Biochemist: The starting design is a 63-residue minibinder against an ACT domain-containing protein from the Terrabacteria group.

Target: MVDERWVFVIKVHDKPGALTAIASVFSSRGVSVDTTLGSSAAGLLEAPSTIVLSFHATERKKETLLRTLARLQQVVQVEAYPYTARELRSIAIVRVSPDEKMADLPREVHTEIISESGDSKTVLLTGATRAVDRAVHSLQERGTLKDVVSAVMAV

Starting binder: MIVYVVVPRRKSSPELRQLLAEALKRVFGEDAEVVVAQNESPDEEDYFRALRRAEEEAERAAQ

The two are predicted to dock like this:
């Protein structure tokens, strides 16, 4: 059995109760969650919220989590994706060595230099999650990655 | 629109979190209220409390 990386896209009602219930499911099974992104329409009291979270688990544990979350009364829908799924998009901010060239990154990743200094270059990356993930790993392998923050977004 | 993000403790600087918030505003719309927070605790239940707090902050700011 091998841990893999998964993304759940969870649609919920009753946001305060929903987050508590979801937390209980993950914590009771000892699964740590990576960066989480939630979004909803402001000012709509009963508008559904979308929560995108990622984690590492075996496929079997992922299926158990999926079934358990789907049964929560606060959850309208939950969909599971492998981290590499084509439906997933990601956004990342990276800080890299000042001599790193954007042309050396995968072409399917949109890059935008936010700032430059003699010490570093800060770059926005957007694109499919698997492409952004490959770009970040390439920077790590080159030894030029100084810092990173990223999030997975709903489709 | 509100957007709230919680990042793991070990992965962010305040500068990068602020830049991520600005970038998300461009993605979700310039009228979106975005909060990007860091989990300050290793406890997983504290992670979800941080998520709930970030959501509440974004809702307050959107009013």
């Amino acid at each position: 059995m091998v841990d893999e990386r998964w993304v759940f896209v969870i649609k919920v009602h009753d946001k305060p109760g929903a987050l508590t219930a979801i937390a209980s499911v993950f914590s009771s099974r000892g699964v740590s969650v990576d960066t989480t992104l939630g979004s909803s329409a402001a000012g709509l009291l009963e508008a559904p919220s979308t929560i995108v979270l990622s984690f590492h688990a075996t496929e079997r544990k992922k299926e158990t989590l999926l079934r358990t979350l789907a049964r929560l009364q606060q959850v309208v829908q939950v969909e599971a994706y492998p981290y590499t799924a084509r439906e997933l998009r990601s956004i990342a901010i990276v800080r890299v060595s000042p001599d790193e060239k954007m042309a050396d990154l995968p072409r399917e990743v949109h890059t935008e230099i936010i700032s430059e200094s003699g010490d570093s270059k800060t770059v926005l990356l957007t694109g499919a999650t698997r492409a952004v993930d490959r770009a970040v790993h390439s920077l790590q392998e080159r030894g030029t990655l100084k810092d990173v923050v990223s999030a997975v977004m709903a489709v | 629109m509100i957007v709230y993000v919680v990042v793991p403790r070990r992965k962010s600087s305040p500068e990068l979190r602020q830049l991520l918030a600005e970038a998300l505003k461009r993605v979700f719309g310039e009228d979106a209220e975005v909060v990007v927070a860091q989990n300050e605790s290793p406890d997983e239940e504290d992670y979800f409390r941080a998520l709930r707090r970030a959501e509440e902050e974004a809702e307050r700011a959107a009013q």

How does it sit?

Structural biologist: Its first strand pairs, backbone to backbone, with the target strand carrying T36, G38 and S40. Its first helix covers a hydrophobic patch around target I91, I93 and V149, and its second lays Y47 and F48 near target V33. These structures, and all the changes in binding, are a computational model's predictions rather than measurements.

Biochemist: Trial 1 makes I2F and V5L in the first strand. What happens?

Structural biologist: There is a predicted loss. F2 keeps its backbone hydrogen bond to target S40 but leaves A42, while L5 adds target A151. Both substitutions remove strand-favoring, beta-branched side chains, so either could be responsible. The parent sequence, meaning the best so far, changes only after a gain.

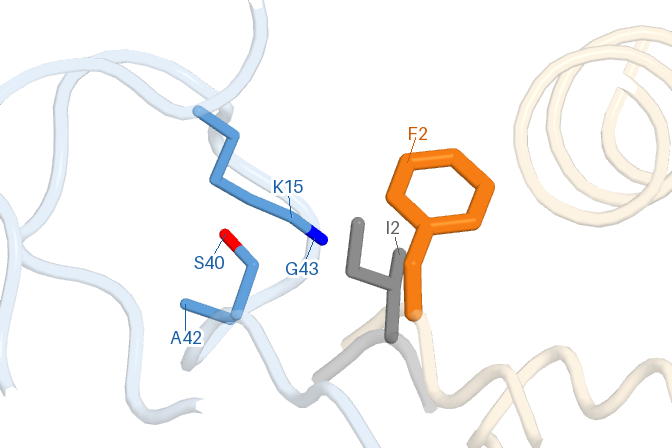
I2F near target S40 and A42, with the old side chain gray, the new one orange and target residues blue. Only one of the repeated predictions is pictured each time, with dashes for its possible hydrogen bonds; the text counts only contacts that most of the models share.

Biochemist: Trial 2 puts A23R in the first helix and Y47W in the second.

Structural biologist: Predicted binding is about level. R23 takes over the salt bridge to target E112 from binder R26. W47 reaches target A23 and L53 but gives up tyrosine's hydrogen bonds to target D34 and T36. These exchanges may cancel out.

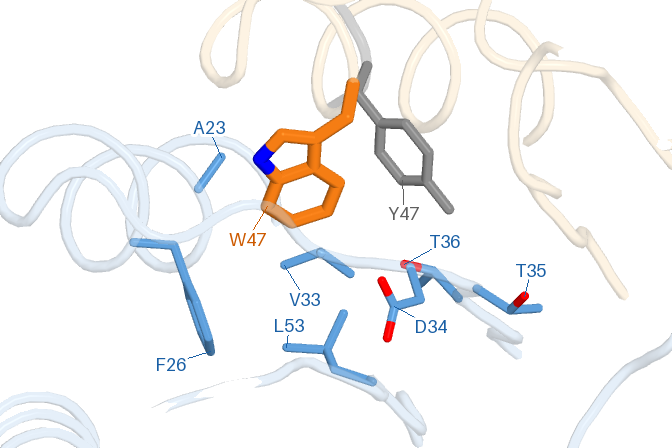
Y47W beside target V33, D34, T36 and L53.

Biochemist: What about V7L, in the first strand, in trial 3?

Structural biologist: The prediction hardly moves. Leucine rests against target V149 as valine does, so extra hydrophobic bulk seems to offer little here.

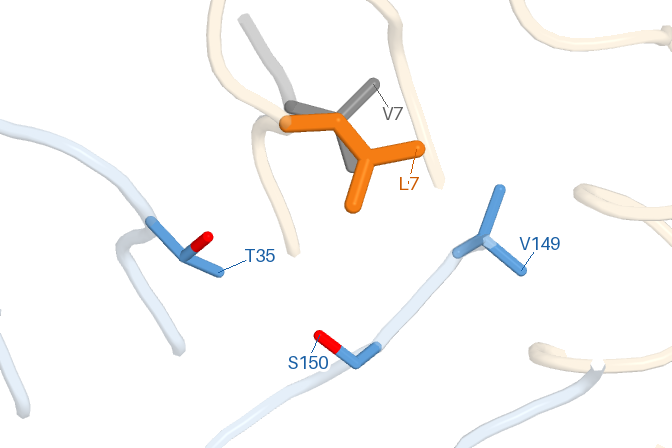
V7L near target T35, V149 and S150.

Biochemist: And its neighbor, V6S, in trial 4?

Structural biologist: That brings a predicted loss. The backbone bond to target T36 survives, but binder M1 and I2 lose their packing against target S40 and A42. Serine favors strands less than valine does, which may loosen this edge.

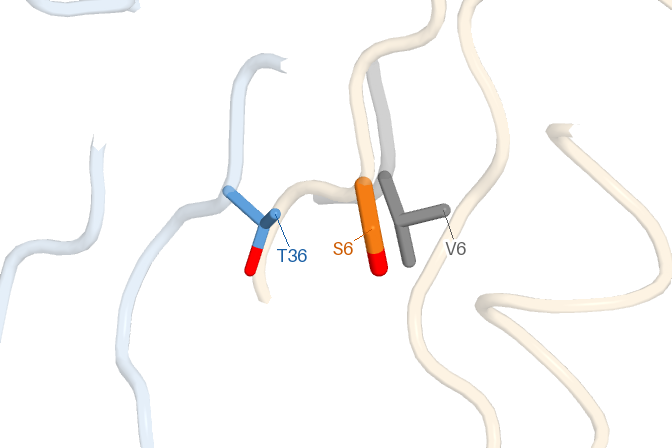
V6S beside target T36.

Biochemist: Trial 5 tries Y47H in the second helix.

Structural biologist: The predicted gain is large, and H47 joins the parent sequence. Histidine keeps a hydrogen bond to target T36 and adds packing against T35, though tyrosine's bonds to the target backbone disappear. A compact polar ring probably fits beside these threonines better than tyrosine or tryptophan.

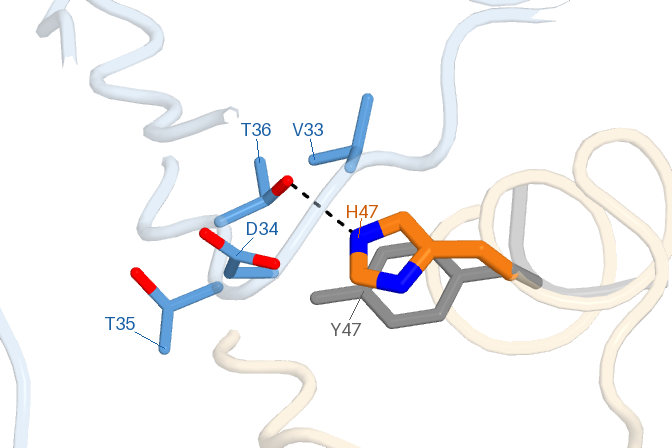
Y47H against target V33, D34, T35 and T36.

Biochemist: How does F48L, next along that helix, fare in trial 6?

Structural biologist: It gives a large predicted loss. Phenylalanine spans target I22, A23, F26, V33 and L53, whereas leucine reaches only target A23. The smaller side chain apparently leaves this hydrophobic pocket underfilled.

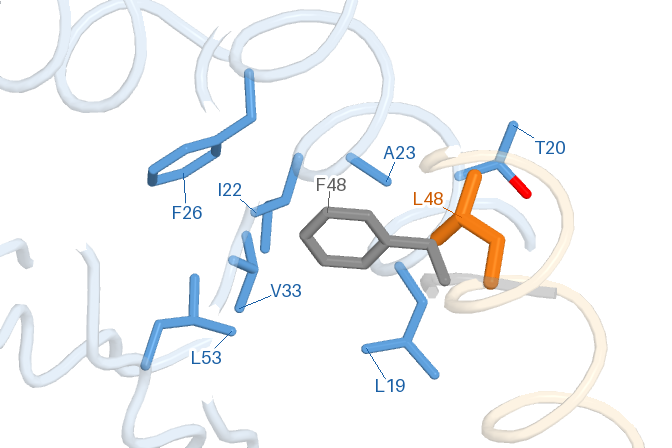
F48L among target I22, A23, F26, V33 and L53.

Biochemist: Trial 7 combines S12E, in the loop before the first helix, with L24D, within that helix.

Structural biologist: A large predicted loss follows, and the binder cannot be placed reliably. In the parent sequence, S12 only grazes the target, while L24 lies against target L37, I91 and M153. Burying a charge there is the likelier problem, although the substitutions aren't tested separately.

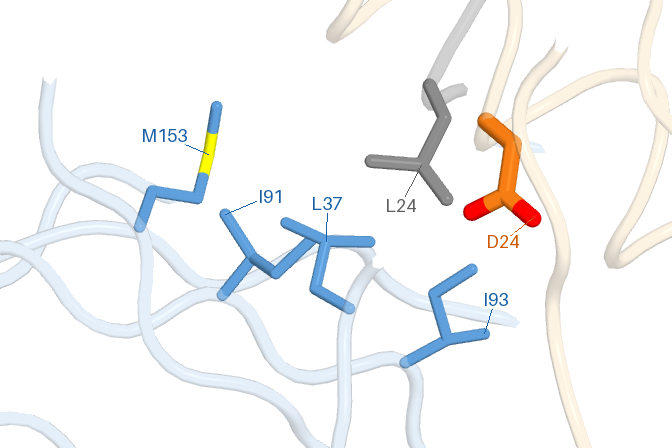
L24D near target L37, I91 and M153.

Biochemist: What do L20E and A23M, both in the first helix, do in trial 8?

Structural biologist: They produce a large predicted loss, leaving the binding arrangement uncertain. L20 normally covers target I91, I93 and V149, and binder A23 meets target I91 and L124. Glutamate probably suits that oily surface poorly, and methionine may also contribute.

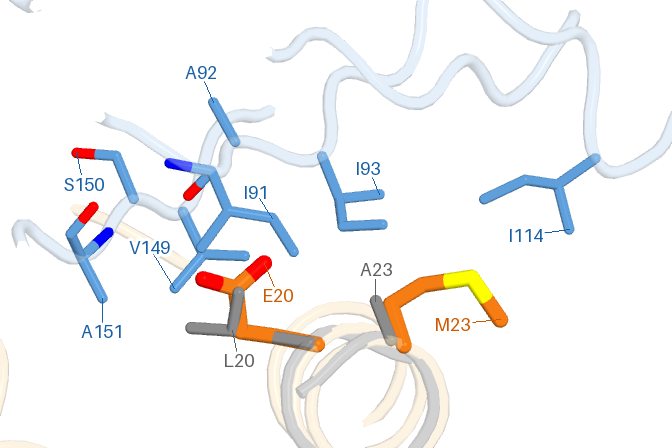
L20E and A23M near target I91, I93 and V149.

Biochemist: Trial 9 is L16I, early in the same helix.

Structural biologist: Predicted binding is essentially unchanged. Isoleucine retains target I93, D147, V148 and V149 and adds V94, suggesting that either hydrophobic shape fits.

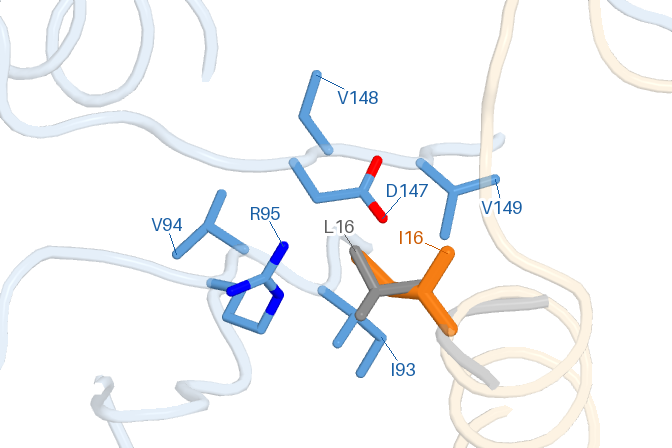
L16I beside target I93, V94, D147 and V149.

Biochemist: Trial 10 pairs P8S, at the end of the first strand, with L16T.

Structural biologist: This is a predicted gain, and both enter the parent sequence. P8 leans on target T35, whereas S8 forms a backbone hydrogen bond with target D34, plausibly helped by the amide hydrogen that proline lacks. T16 keeps most of leucine's packing and hydrogen-bonds to target D147. Neither can be credited alone.

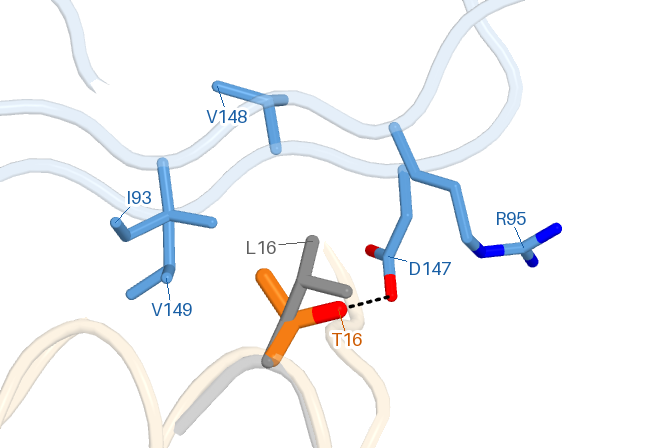
L16T beside target I93, D147 and V149.

Biochemist: What comes of T16K and H47N, one in each helix, in trial 11?

Structural biologist: The result is a large predicted loss, with no dependable placement of the binder. The parent's T16 hydrogen-bonds to target D147, and its H47 to target T36. Lysine may be too long for its site, or asparagine may lack the ring's packing.

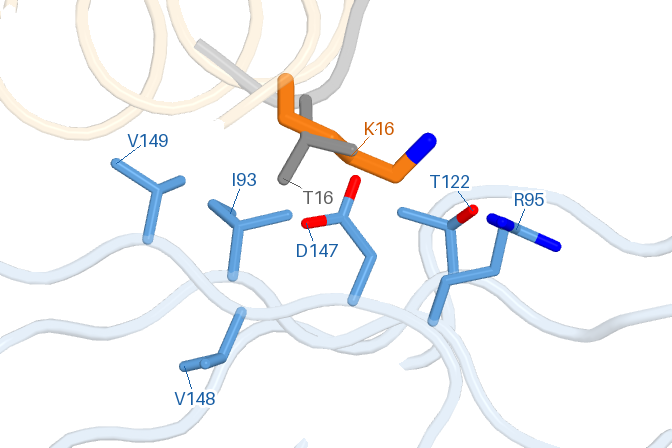
T16K near target I93, R95 and D147.

Biochemist: Trial 12 makes V3S in the first strand and R26H in the first helix.

Structural biologist: Together they cause a large predicted loss. Position 3 stops packing against target L37, and H26 cannot keep arginine's salt bridge to target E112. The strand pairing also slips by a residue, so target S40 and G38 bond to binder positions 3 and 5 instead of 2 and 4. Valine may help hold the register.

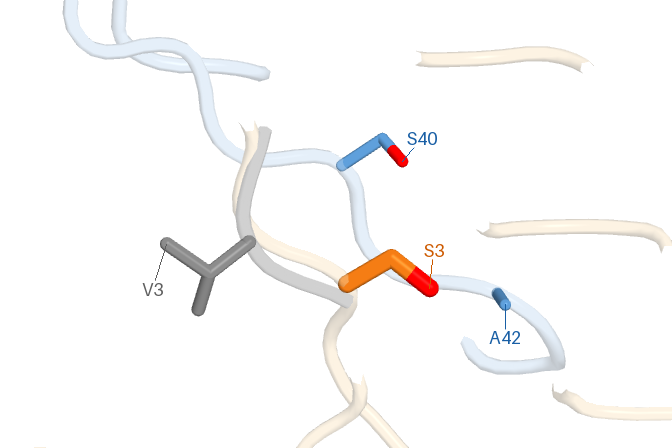
V3S near target S40 and A42, with the old binder laid onto the new pose.

Biochemist: And trial 13, with R9P in the loop and T16L restoring leucine?

Structural biologist: The pair is about neutral in the prediction. P9 trades a salt bridge with target D34 for packing against V148. L16 also touches target V148 but loses threonine's hydrogen bond. Packing may offset the lost polar contacts, and the parent sequence keeps R9 and T16.

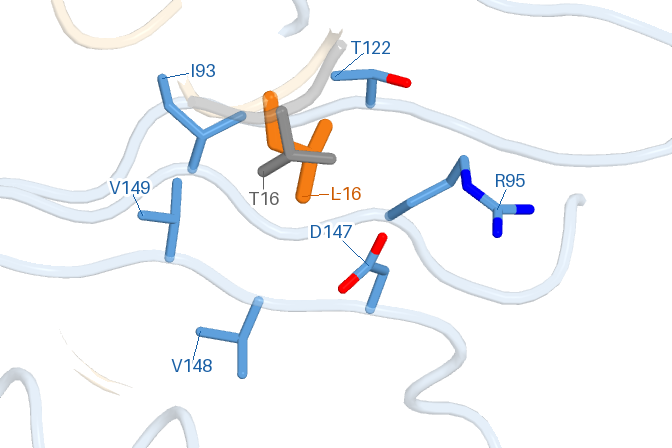
T16L beside target I93, D147, V148 and V149.

Biochemist: Trial 14 has L20R in the first helix and V36L in the second strand.

Structural biologist: The predicted loss is large, and no trustworthy pose emerges. Binder V36 only brushes target V149, whereas L20 is central to the hydrophobic patch. As with glutamate, charge at position 20 is the likely cause, but both trials include another substitution.

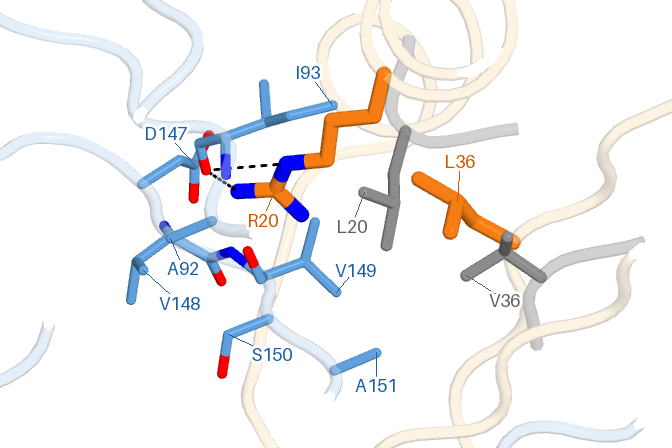
L20R and V36L near target I93, V149 and S150.

Biochemist: What does L51F, in the second helix, do in trial 15?

Structural biologist: It leads to a large predicted loss. Leucine touches target T36, and phenylalanine adds target L19, G38 and I51, yet binder L24 and F28 both come off target L37. The ring may wedge the surfaces apart, so touching more residues locally need not help.

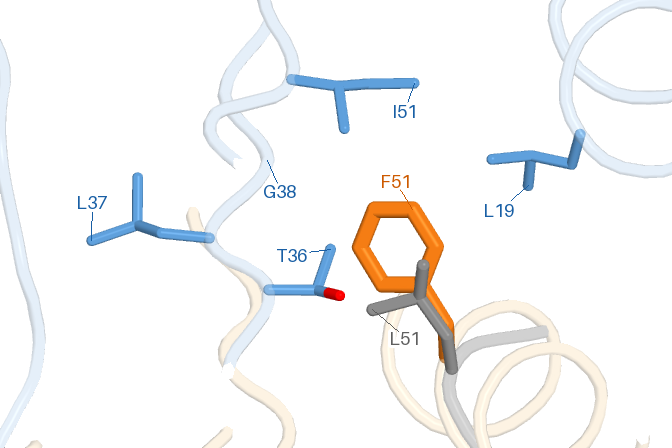
L51F among target L19, T36, G38 and I51.

Biochemist: Trial 16 is R10Y, in the loop after the first strand.

Structural biologist: Little changes in predicted binding. Tyrosine stays against target V148 and replaces arginine's hydrogen bond to target Q140 with packing, apparently an even trade.

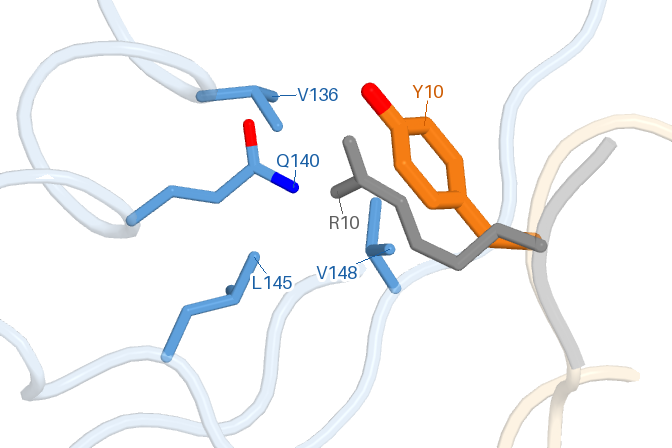
R10Y near target Q140 and V148.

Biochemist: And R10M in trial 17?

Structural biologist: Again the prediction holds steady, so R10 stays. Methionine leaves target Q140 and V148 for V149, suggesting that arginine's hydrogen bond is dispensable.

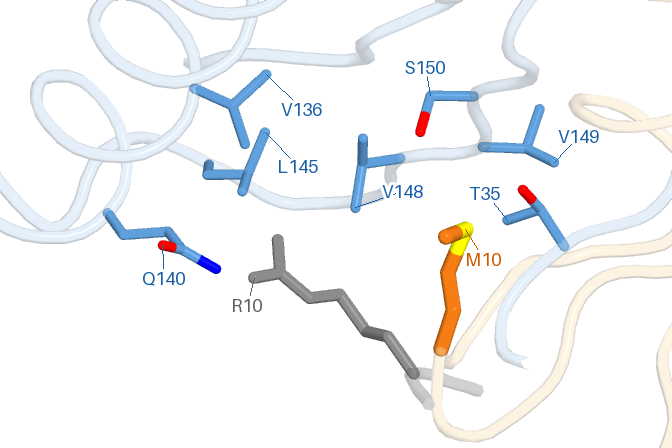
R10M near target Q140, V148 and V149.

Biochemist: Trial 18 combines V7Q in the first strand with E44P near the start of the second helix.

Structural biologist: They give a predicted gain, and both are kept. Q7 still lies against target V149 and adds hydrogen bonds to the backbone of target V148 and S150, which valine and leucine side chains cannot make. P44 keeps target S27 and exchanges V31 and S32 for F26, which binder F48 no longer touches. Proline often suits a helix's first turn, so either substitution could be helping.

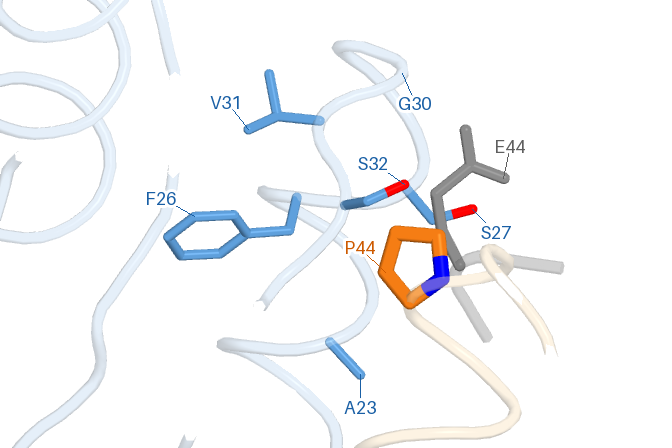
E44P near target F26, S27, V31 and S32.

Biochemist: Which design comes out best overall?

Structural biologist: The one carrying V7Q, P8S, L16T, E44P and Y47H. It shows a large predicted gain over the start, with a confidently modelled interface.

Final binder: MIVYVVQSRRKSSPETRQLLAEALKRVFGEDAEVVVAQNESPDPEDHFRALRRAEEEAERAAQ

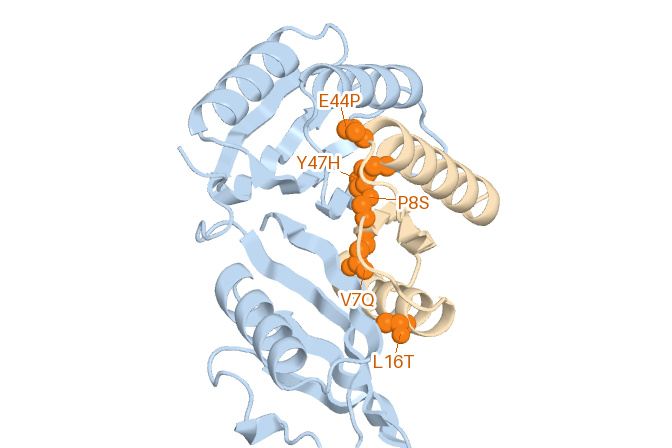
The final complex, with the target pale blue, the binder pale orange and side chains that differ from the start as orange spheres.

Biochemist: So what does this target want from a binder?

Structural biologist: The predictions favor a strand paired along target D34 to S40, with beta-branched residues at binder positions 2, 3, 5 and 6, though only position 6 is tested alone. They favor leucines at 20 and 24 over the patch around target I91, a small polar ring at 47 beside target T36, and phenylalanine at 48 in the pocket by target I22 and V33.

Around that core, they favor hydrogen-bonding Q7, S8 and T16 along with P44, all supported by paired substitutions. Binder position 10 is tolerant, and 16 also accepts leucine or isoleucine. They argue against charge at 20 or 24, serine in place of the strand's V3 or V6, shrinking F48 to leucine, and enlarging L51 to phenylalanine.